The surface this nanobody covers is a patch of helix and loop on Ner, a DNA-binding protein from the Mu-like prophage FluMu. The patch is mixed in character: some greasy side chains, several histidines, a glycine turn that leaves backbone exposed, and both positive and negative charge. A binder here has to fill shallow hollows and also satisfy polar groups.

Target sequence: MTKQRTAKKTALKDWHRADIKAALEKAGWSLRRLAKHHGYSSPTTLTIPLMRPWPKGERIIASAIGRSPAEIWPSRYIEKYSDPIRIASEKALEQEAVCA
Starting nanobody: QVQLVESGGGLVQAGDSLRLSCAASGRSISTYGMAWFRQAPGKEREFVAAISRSGGSTYYADSVRGRFTISKDNAKNTVNLRMNSLKSEDTAIYYCAATHAINERYIYEEDFWLYWGQGTQVTVSS

Backbone model:
């Protein structure tokens, strides 16, 4: 369980969703306004990174806060686990978001 | 939903000056920090310069400090790179990029930048 305990230990470093929302608010954003600004049809699209990995949405949120995605979600950016499935998922989501 | 288009590239002699422009559309660049990156043949894309959303802070790679100047024109929705004392080592495709809040800690990372232009070629002959 070393990987699960490492992910749990790394997930303790992941920002809590309340902290992400507070940092966005301090930066003059909300998840809904940021989603609208970036052209997403659903105002709740940028809640996805709060629940599961989506590198493009993570970059948008992190950009608004002024941090890297790896600082906000370190458990998702462990170098050892940058695998092809995550990369393929990012590509598919980016294509959908651009067409939205 | 920002589109970025670079212009002003070309062939110049070492020692010359050149001015690149990046035109943004879709959104005002007032909410974005802007940057120039460049990619020489066979090399990775590298950071050149950045300017904060307000235009109050500028950042330069050591290799261009003192020779290049980044500026932002919110009225024209453009960011510019004035390049003086050009060297053959400056030969590259130059890309405009945008992100919301600049953080010096992440400024060199391509994934920090949300939107990218298609690039403009600058060639400096000896």
């Amino acid at each position: 369980m070393t990987k699960q305990r490492t992910a749990k230990k790394t997930a303790l470093k992941d920002w809590h969703r309340a902290d992400i929302k507070a940092a966005l608010e301090k930066a003059g954003w909300s998840l809904r306004r940021l989603a609208k600004h970036h052209g997403y049809s659903s105002p709740t699209t940028l809640t996805i990174p709060l629940m599961r990995p989506w590198p493009k949405g993570e970059r948008i949120i992190a950009s608004a806060i002024g941090r890297s995605p790896a600082e906000i979600w370190p458990s998702r950016y462990i170098e050892k686990y940058s695998d092809p499935i995550r990369i393929a998922s990012e590509k598919a989501l980016e294509q959908e978001a651009v067409c939205a | 939903q920002v589109q970025l288009v670079e212009s002003g590239g070309g062939l110049v002699q070492a020692g010359d000056s050149l001015r690149l422009s990046c035109a943004a559309s879709g959104r005002s660049i007032s909410t974005y920090g802007m940057a120039w990156f460049r990619q020489a043949p066979g090399k990775e894309r590298e950071f050149v310069a950045a300017i904060s959303r307000s235009g109050g802070s500028t950042y330069y790679a050591d290799s261009v400090r003192g020779r290049f100047t980044i500026s932002k024109d919110n009225a024209k929705n453009t960011v510019n790179l004035r390049m003086n004392s050009l060297k053959s080592e400056d030969t590259a495709i130059y890309y405009c990029a945008a992100t919301h809040a600049i953080n010096e800690r992440y400024i060199y990372e391509e994934d920090f930048w949300l939107y990218w232009g298609q690039g403009t070629q600058v060639t400096v002959s000896s």

Residues are numbered sequentially along each chain. Every structure here, and every verdict on whether a change helped or hurt, was computed and never checked by experiment, so whether any of these designs really binds is unknown.

On the target, the helices contribute L34, K36, H37, H38, R59, I60, S63, A64, I65, P69 and E71, and the loops add W29, G39, G66, R67 and S68. The starting nanobody met them with two loops. In CDR1, R27 and Y32 sat against the target's H37, and Y32 also reached H38. The long CDR3 did the rest: T99, H100 and A101 gathered around S63, N103 hydrogen-bonded to the backbone of G66, R105 formed a salt bridge with E71, Y106 lay over R67 and S68, L114 packed against R59, I60 and S63, and Y115 met H38. Each mutant below was built from the best design so far and compared with it.

The first mutant was G33->S, in CDR1. G33 had no steady contact with the target; it sat next to Y32, which did. Predicted affinity was lower, and the starting design remained the best so far. The new serine made no steady contact either, so the contacts do not explain the loss.

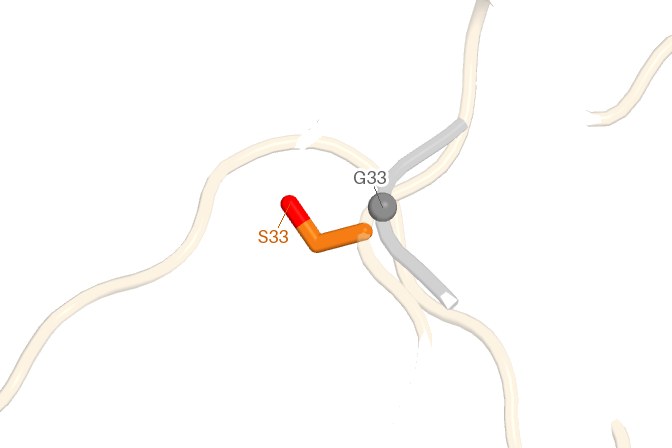
Close-up of G33->S, with the old side chain in gray and the new one in orange; no target residue, which would be blue, is close enough to be drawn. Throughout, dashed lines are the polar contacts of just the one model drawn; the description keeps to bonds found in a majority of the models.

Next came Y32->W/F112->N/L114->Y. Y32 hydrogen-bonded to the target's H37 and packed on H37 and H38, L114 packed on R59, I60 and S63, and F112 only grazed R67. This mutant was inferior by the score, and by a wide margin, so it was dropped. The model could not place it with confidence, leaving no new contacts to read. Tryptophan lacks tyrosine's hydroxyl and tyrosine is bulkier and more polar than leucine, so either swap may have hurt, but the three changes cannot be separated.

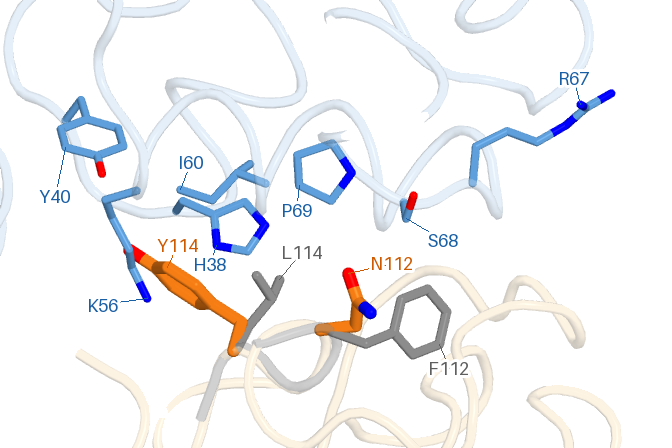
Close-up of F112->N and L114->Y, the mutant laid onto the earlier design's pose, near target residues H38, Y40, K56, I60, R67, S68 and P69.

Y32->H/T99->Y/Y115->E also touched three contact positions. Y32 held H37 and H38 as before, T99 hydrogen-bonded to S63 of the target, and Y115 both hydrogen-bonded to H38 and packed on it. The combination was predicted to be strongly deleterious, and the best design so far did not change. Again no trustworthy pose emerged. All three residues had been making hydrogen bonds, and replacing them together probably disturbed too much at once; which change mattered most is unknown.

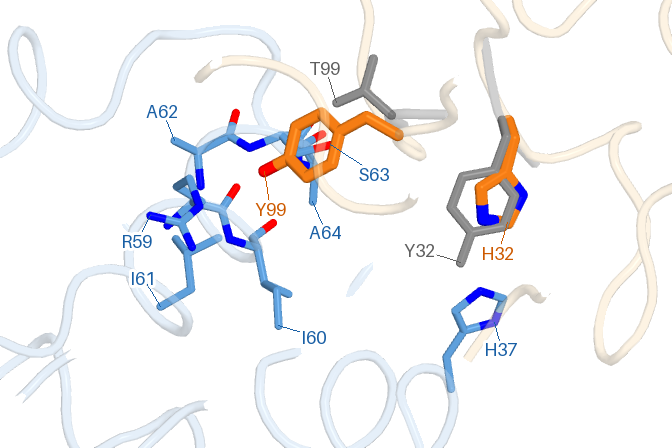
Close-up of Y32->H and T99->Y, the mutant laid onto the earlier design's pose, near target residues H37, R59, I60, I61, A62, S63 and A64.

The next mutant carried T31->V/Y106->F/D111->N. T31 and D111 had only glancing contact, with H37 and R59 respectively, while Y106 packed on R67 and S68 and hydrogen-bonded to E71. The prediction called the set neutral, and it was not carried forward. V31 now packed on the target's W29, F106 lay on S68 and E71 without the hydrogen bond, and N111 still just brushed R59. Elsewhere, the binder's H100 picked up packing on L34. The new greasy contacts may have offset the lost hydrogen bond.

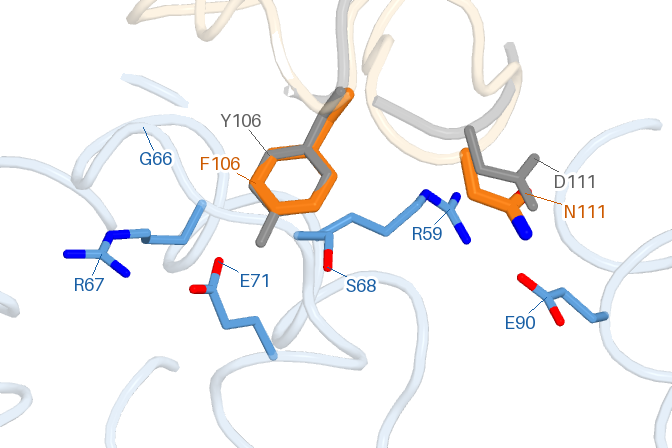
Close-up of Y106->F and D111->N, near target residues R59, G66, R67, S68, E71 and E90.

Y106->H tested the same CDR3 position alone, where tyrosine covered R67 and S68 and hydrogen-bonded to E71. Predicted affinity was essentially unchanged, so the starting design still stood. H106 kept a hydrogen bond to E71 and packed on S68 and E71, though no longer on R67, and the binder's R27 gained a hydrogen bond to the backbone of K36. Histidine is also a polar aromatic residue, which probably explains why it could stand in.

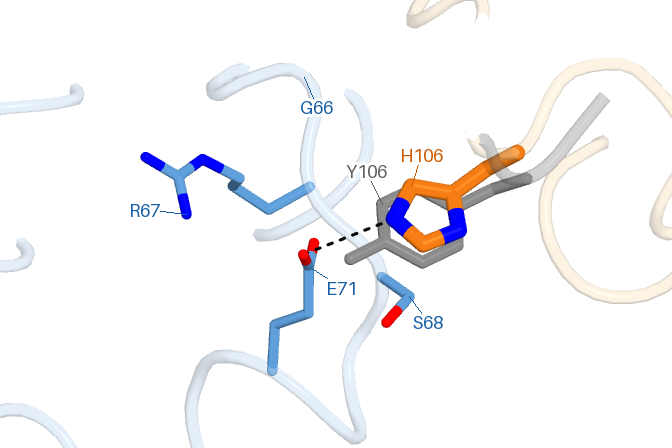
Close-up of Y106->H, near target residues G66, R67, S68 and E71.

A101->V came next, also in CDR3. A101 was joined to the target's S63 by a hydrogen bond between the two backbones, while its small side chain did little. This mutant came out ahead in the prediction and became the best design so far. V101 kept the backbone hydrogen bond and added packing on G66. The larger nonpolar side chain probably covered a little more surface at no polar cost.

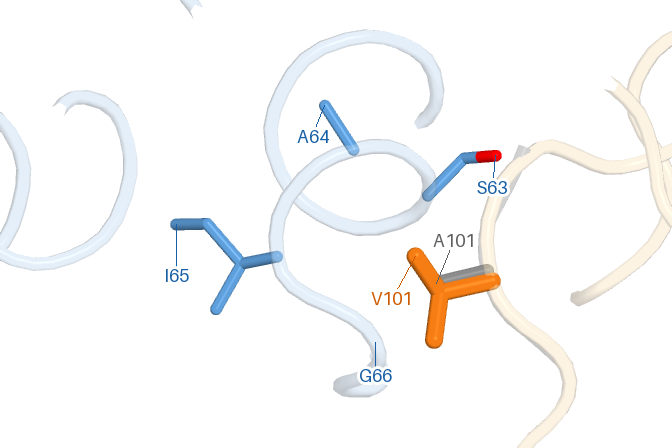
Close-up of A101->V, near target residues S63, A64, I65 and G66.

With V101 in place, F112->L was tried. F112 barely met the target, just skimming R67. The change was predicted to be neutral, so F112 stayed. The pose shifted, and L112 now packed on the target's P69. One nonpolar side chain had replaced another, and the new contact brought no predicted gain by itself.

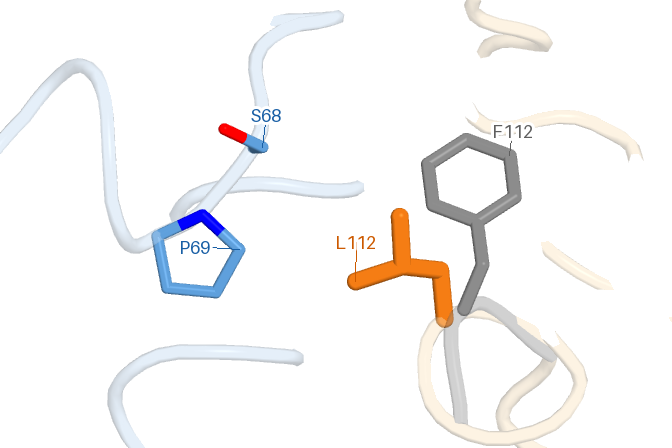
Close-up of F112->L, the old binder laid onto the new pose, near target residues S68 and P69.

Y106->F/E109->V/F112->L kept that leucine and added two more changes. In the best design so far, Y106 packed on R67, S68 and E71 and hydrogen-bonded to E71; E109 had no steady contact, and F112 still only grazed R67. The mutant was predicted to diminish binding greatly and was set aside. No reliable placement came out of the model. E109->V swaps a charged side chain for a greasy one, which may have upset the loop, but this result alone cannot single it out.

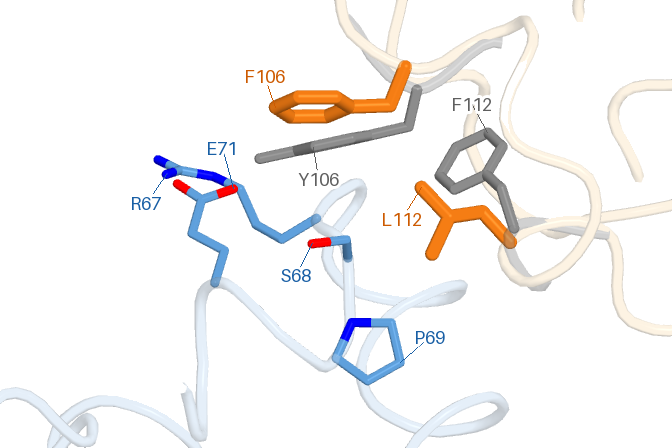
Close-up of Y106->F and F112->L, the mutant laid onto the earlier design's pose, near target residues R67, S68, P69 and E71.

Y106->F was then made alone, on a tyrosine that packed on R67, S68 and E71 and hydrogen-bonded to E71. It came out behind in the prediction, so Y106 was retained. F106 kept all of the packing and lost only the hydrogen bond. Phenylalanine is tyrosine without the hydroxyl, so the missing bond to E71 is the likely cost in this background.

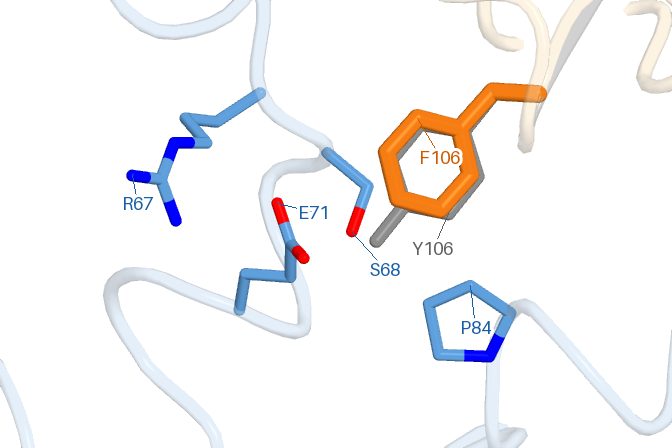
Close-up of Y106->F, the old binder laid onto the new pose, near target residues R67, S68, E71 and P84.

N103->Q lengthened a CDR3 side chain that hydrogen-bonded to the backbone of the target's G66. The score put it level with the best design so far, which was kept. Q103 packed on G66 but no longer made the hydrogen bond. The longer side chain's extra contact may have made up for the lost polar one.

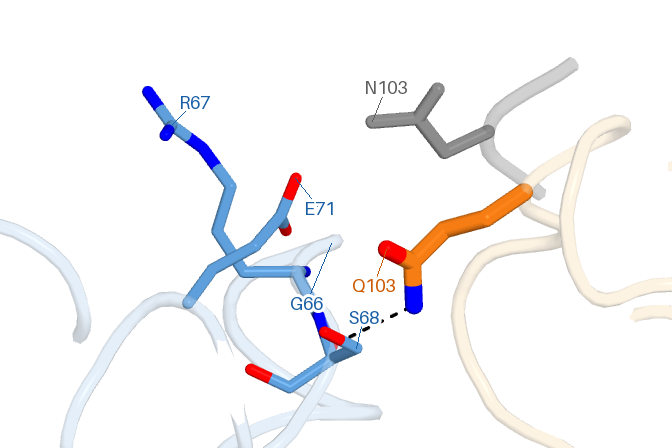
Close-up of N103->Q, near target residues G66, R67, S68 and E71.

T99->L/N103->Q/R105->H repeated that glutamine with two other changes. T99 hydrogen-bonded to S63, N103 to the backbone of G66, and R105, in this version of the binder, had only a light touch on E71. Predicted affinity was far lower, and the best design so far held its place. The model offered no dependable pose. Since N103->Q was neutral alone, suspicion falls on the other two changes or on the combination: leucine cannot replace threonine's hydrogen bond, and histidine is a weaker positive partner for E71 than arginine.

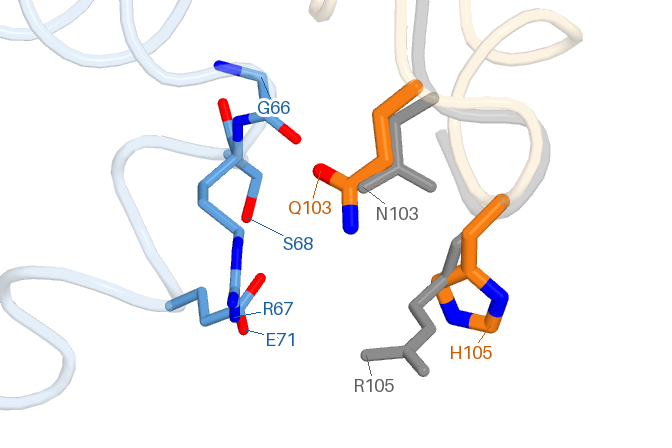
Close-up of N103->Q and R105->H, the mutant laid onto the earlier design's pose, near target residues G66, R67, S68 and E71.

T99->Y put a large aromatic ring where threonine had hydrogen-bonded to the target's S63. On its own, this change was predicted to be heavily deleterious, and T99 stayed. The docked arrangement could no longer be modelled with confidence. Tyrosine also carries a hydroxyl, so its bulk is the likelier problem.

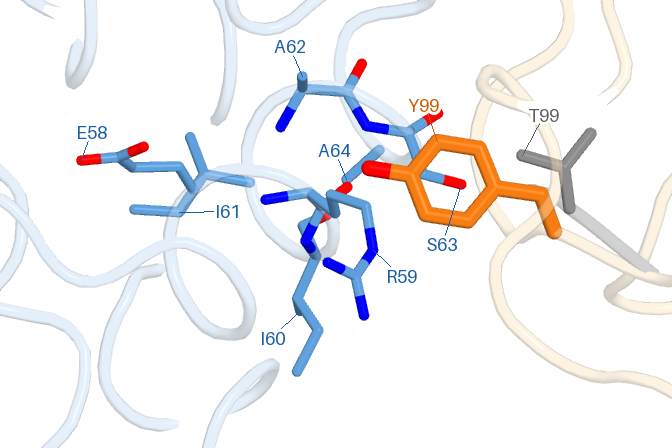
Close-up of T99->Y, the mutant laid onto the earlier design's pose, near target residues E58, R59, I60, I61, A62, S63 and A64.

I102->V/Y106->F/F112->L joined two familiar changes to a new one. I102 had no steady contact with the target, Y106 packed on R67, S68 and E71 and hydrogen-bonded to E71, and F112 just touched R67. This mutant was superior by the score and became the best design so far. V102 still made no steady contact, F106 kept its packing without the hydrogen bond, and L112 packed on P69. The backbone of D111 also gained a hydrogen bond to R59. The new contacts may have outweighed the lost one, but neither Y106->F nor F112->L had helped alone, and I102->V was never tested alone, so the gain belongs to the set.

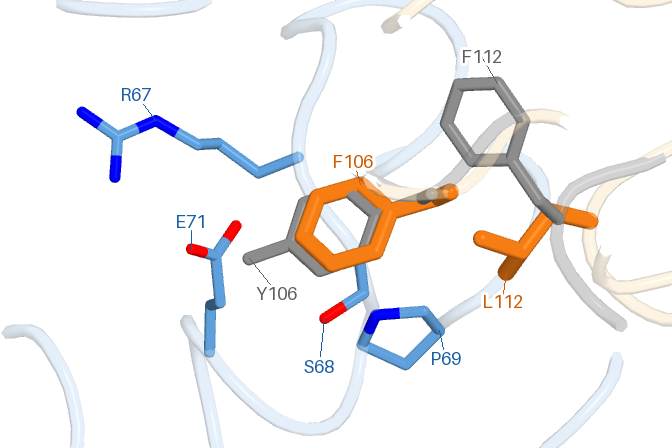
Close-up of Y106->F and F112->L, near target residues R67, S68, P69 and E71.

V101->G/F106->Y/I107->P started from that design. V101 shared a backbone hydrogen bond with S63 and packed on G66, F106 lay over R67, S68 and E71, and I107 had no steady contact. The mutant was predicted to diminish binding severely, and was rejected. Its pose could not be trusted. Glycine gives up valine's side chain and adds flexibility, while proline restricts the backbone, so either may have disturbed CDR3; the result does not say which.

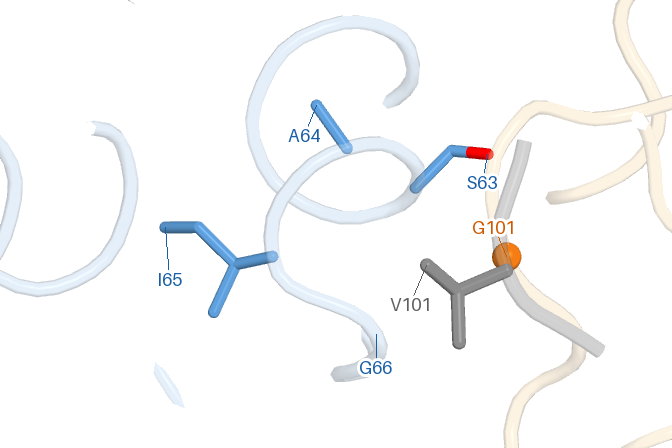
Close-up of V101->G, near target residues S63, A64, I65 and G66.

R105->I removed the positive partner in the salt bridge with the target's E71. Predicted affinity fell sharply, and R105 was kept. No firm placement survived. Isoleucine has no charge to offer, so E71 would lose its ionic partner, which fits the size of the drop.

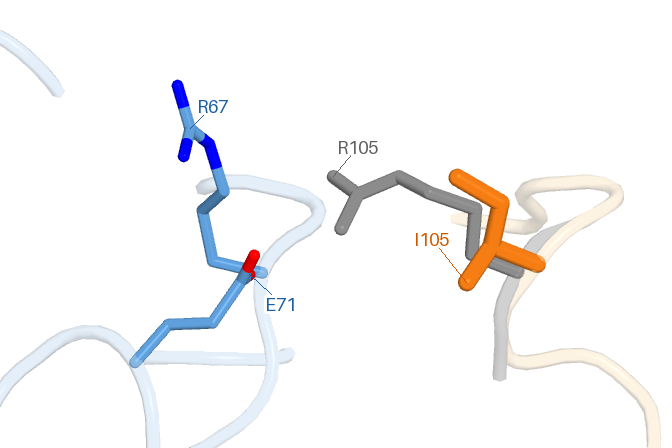
Close-up of R105->I, the mutant laid onto the earlier design's pose, near target residues R67 and E71.

Y32->L tested the CDR1 tyrosine by itself, with its hydrogen bond to H37 and its packing on H37 and H38. It finished far behind in the prediction, leaving Y32 in place. The model did not recover a convincing complex. Leucine is greasy but has neither the ring nor the hydroxyl, and losing both is the probable reason.

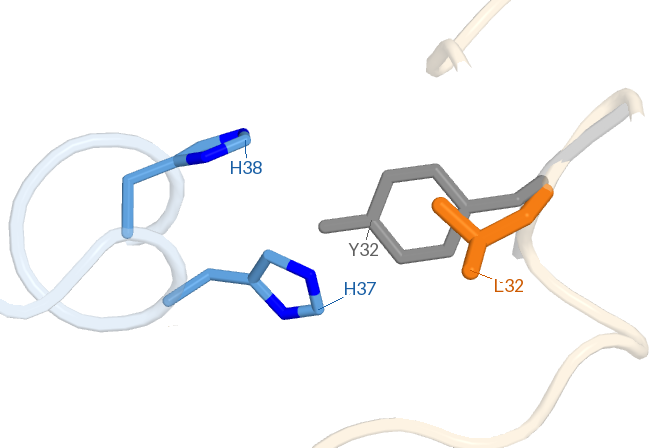
Close-up of Y32->L, the mutant laid onto the earlier design's pose, near target residues H37 and H38.

T31->D/T99->P/L112->F changed one CDR1 residue and two in CDR3. T31 lightly touched W29 and H37, T99 hydrogen-bonded to S63, and L112 packed on P69. The combination was strongly inferior by the score and was not adopted. Here too the modelled pose was unreliable. Proline has no hydroxyl with which to keep the bond to S63, a plausible cause, though the other two changes cannot be cleared.

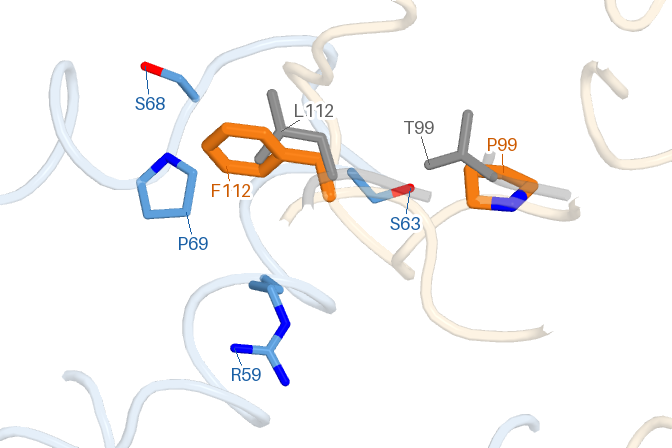
Close-up of T99->P and L112->F, the mutant laid onto the earlier design's pose, near target residues R59, S63, S68 and P69.

The best design overall was therefore the one carrying A101->V, I102->V, Y106->F and F112->L, and its predicted affinity was far higher than the starting nanobody's.

Final design: QVQLVESGGGLVQAGDSLRLSCAASGRSISTYGMAWFRQAPGKEREFVAAISRSGGSTYYADSVRGRFTISKDNAKNTVNLRMNSLKSEDTAIYYCAATHVVNERFIYEEDLWLYWGQGTQVTVSS

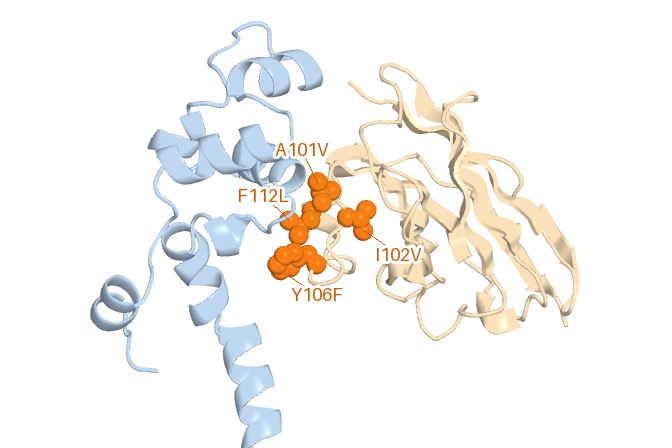
The whole final complex, with the target in pale blue, the binder in pale orange, and the side chains that differ from the start as orange spheres.

For this patch of Ner, the predictions favor a binder that keeps a few polar anchors and fills the space between them with modest nonpolar side chains. The clearest anchors are those where a single change was very costly. Position 32 favors tyrosine, which both hydrogen-bonds to H37 and packs on H37 and H38; leucine failed there alone, and tryptophan and histidine appeared only in losing combinations. Position 99 favors threonine, small and able to hydrogen-bond to S63; tyrosine alone was too much, and leucine and proline fared badly in company. Position 105 favors arginine, whose positive charge suits E71.

Other positions gave more room. At 101, valine was preferred to alanine, adding cover over G66 while keeping the backbone bond to S63. At 103, asparagine and glutamine scored alike. At 106, an aromatic residue suited R67, S68 and E71, but the value of a hydrogen bond to E71 depended on the rest of the design: phenylalanine lost alone, yet sat in the winning set. Leucine at 112 can reach P69, though it showed a benefit only in that same set. H100, L114 and Y115 also carry contacts in the final model; H100 was never varied, and the other two were changed only within losing combinations, so keeping them is the cautious choice.

What the predictions advise against is bulk at 99, loss of charge at 105 and loss of tyrosine at 32. They also urge caution with residues that touch nothing: G33->S lowered the score without any contact to blame, and changes at 107 and 109 appeared only in mutants that did badly.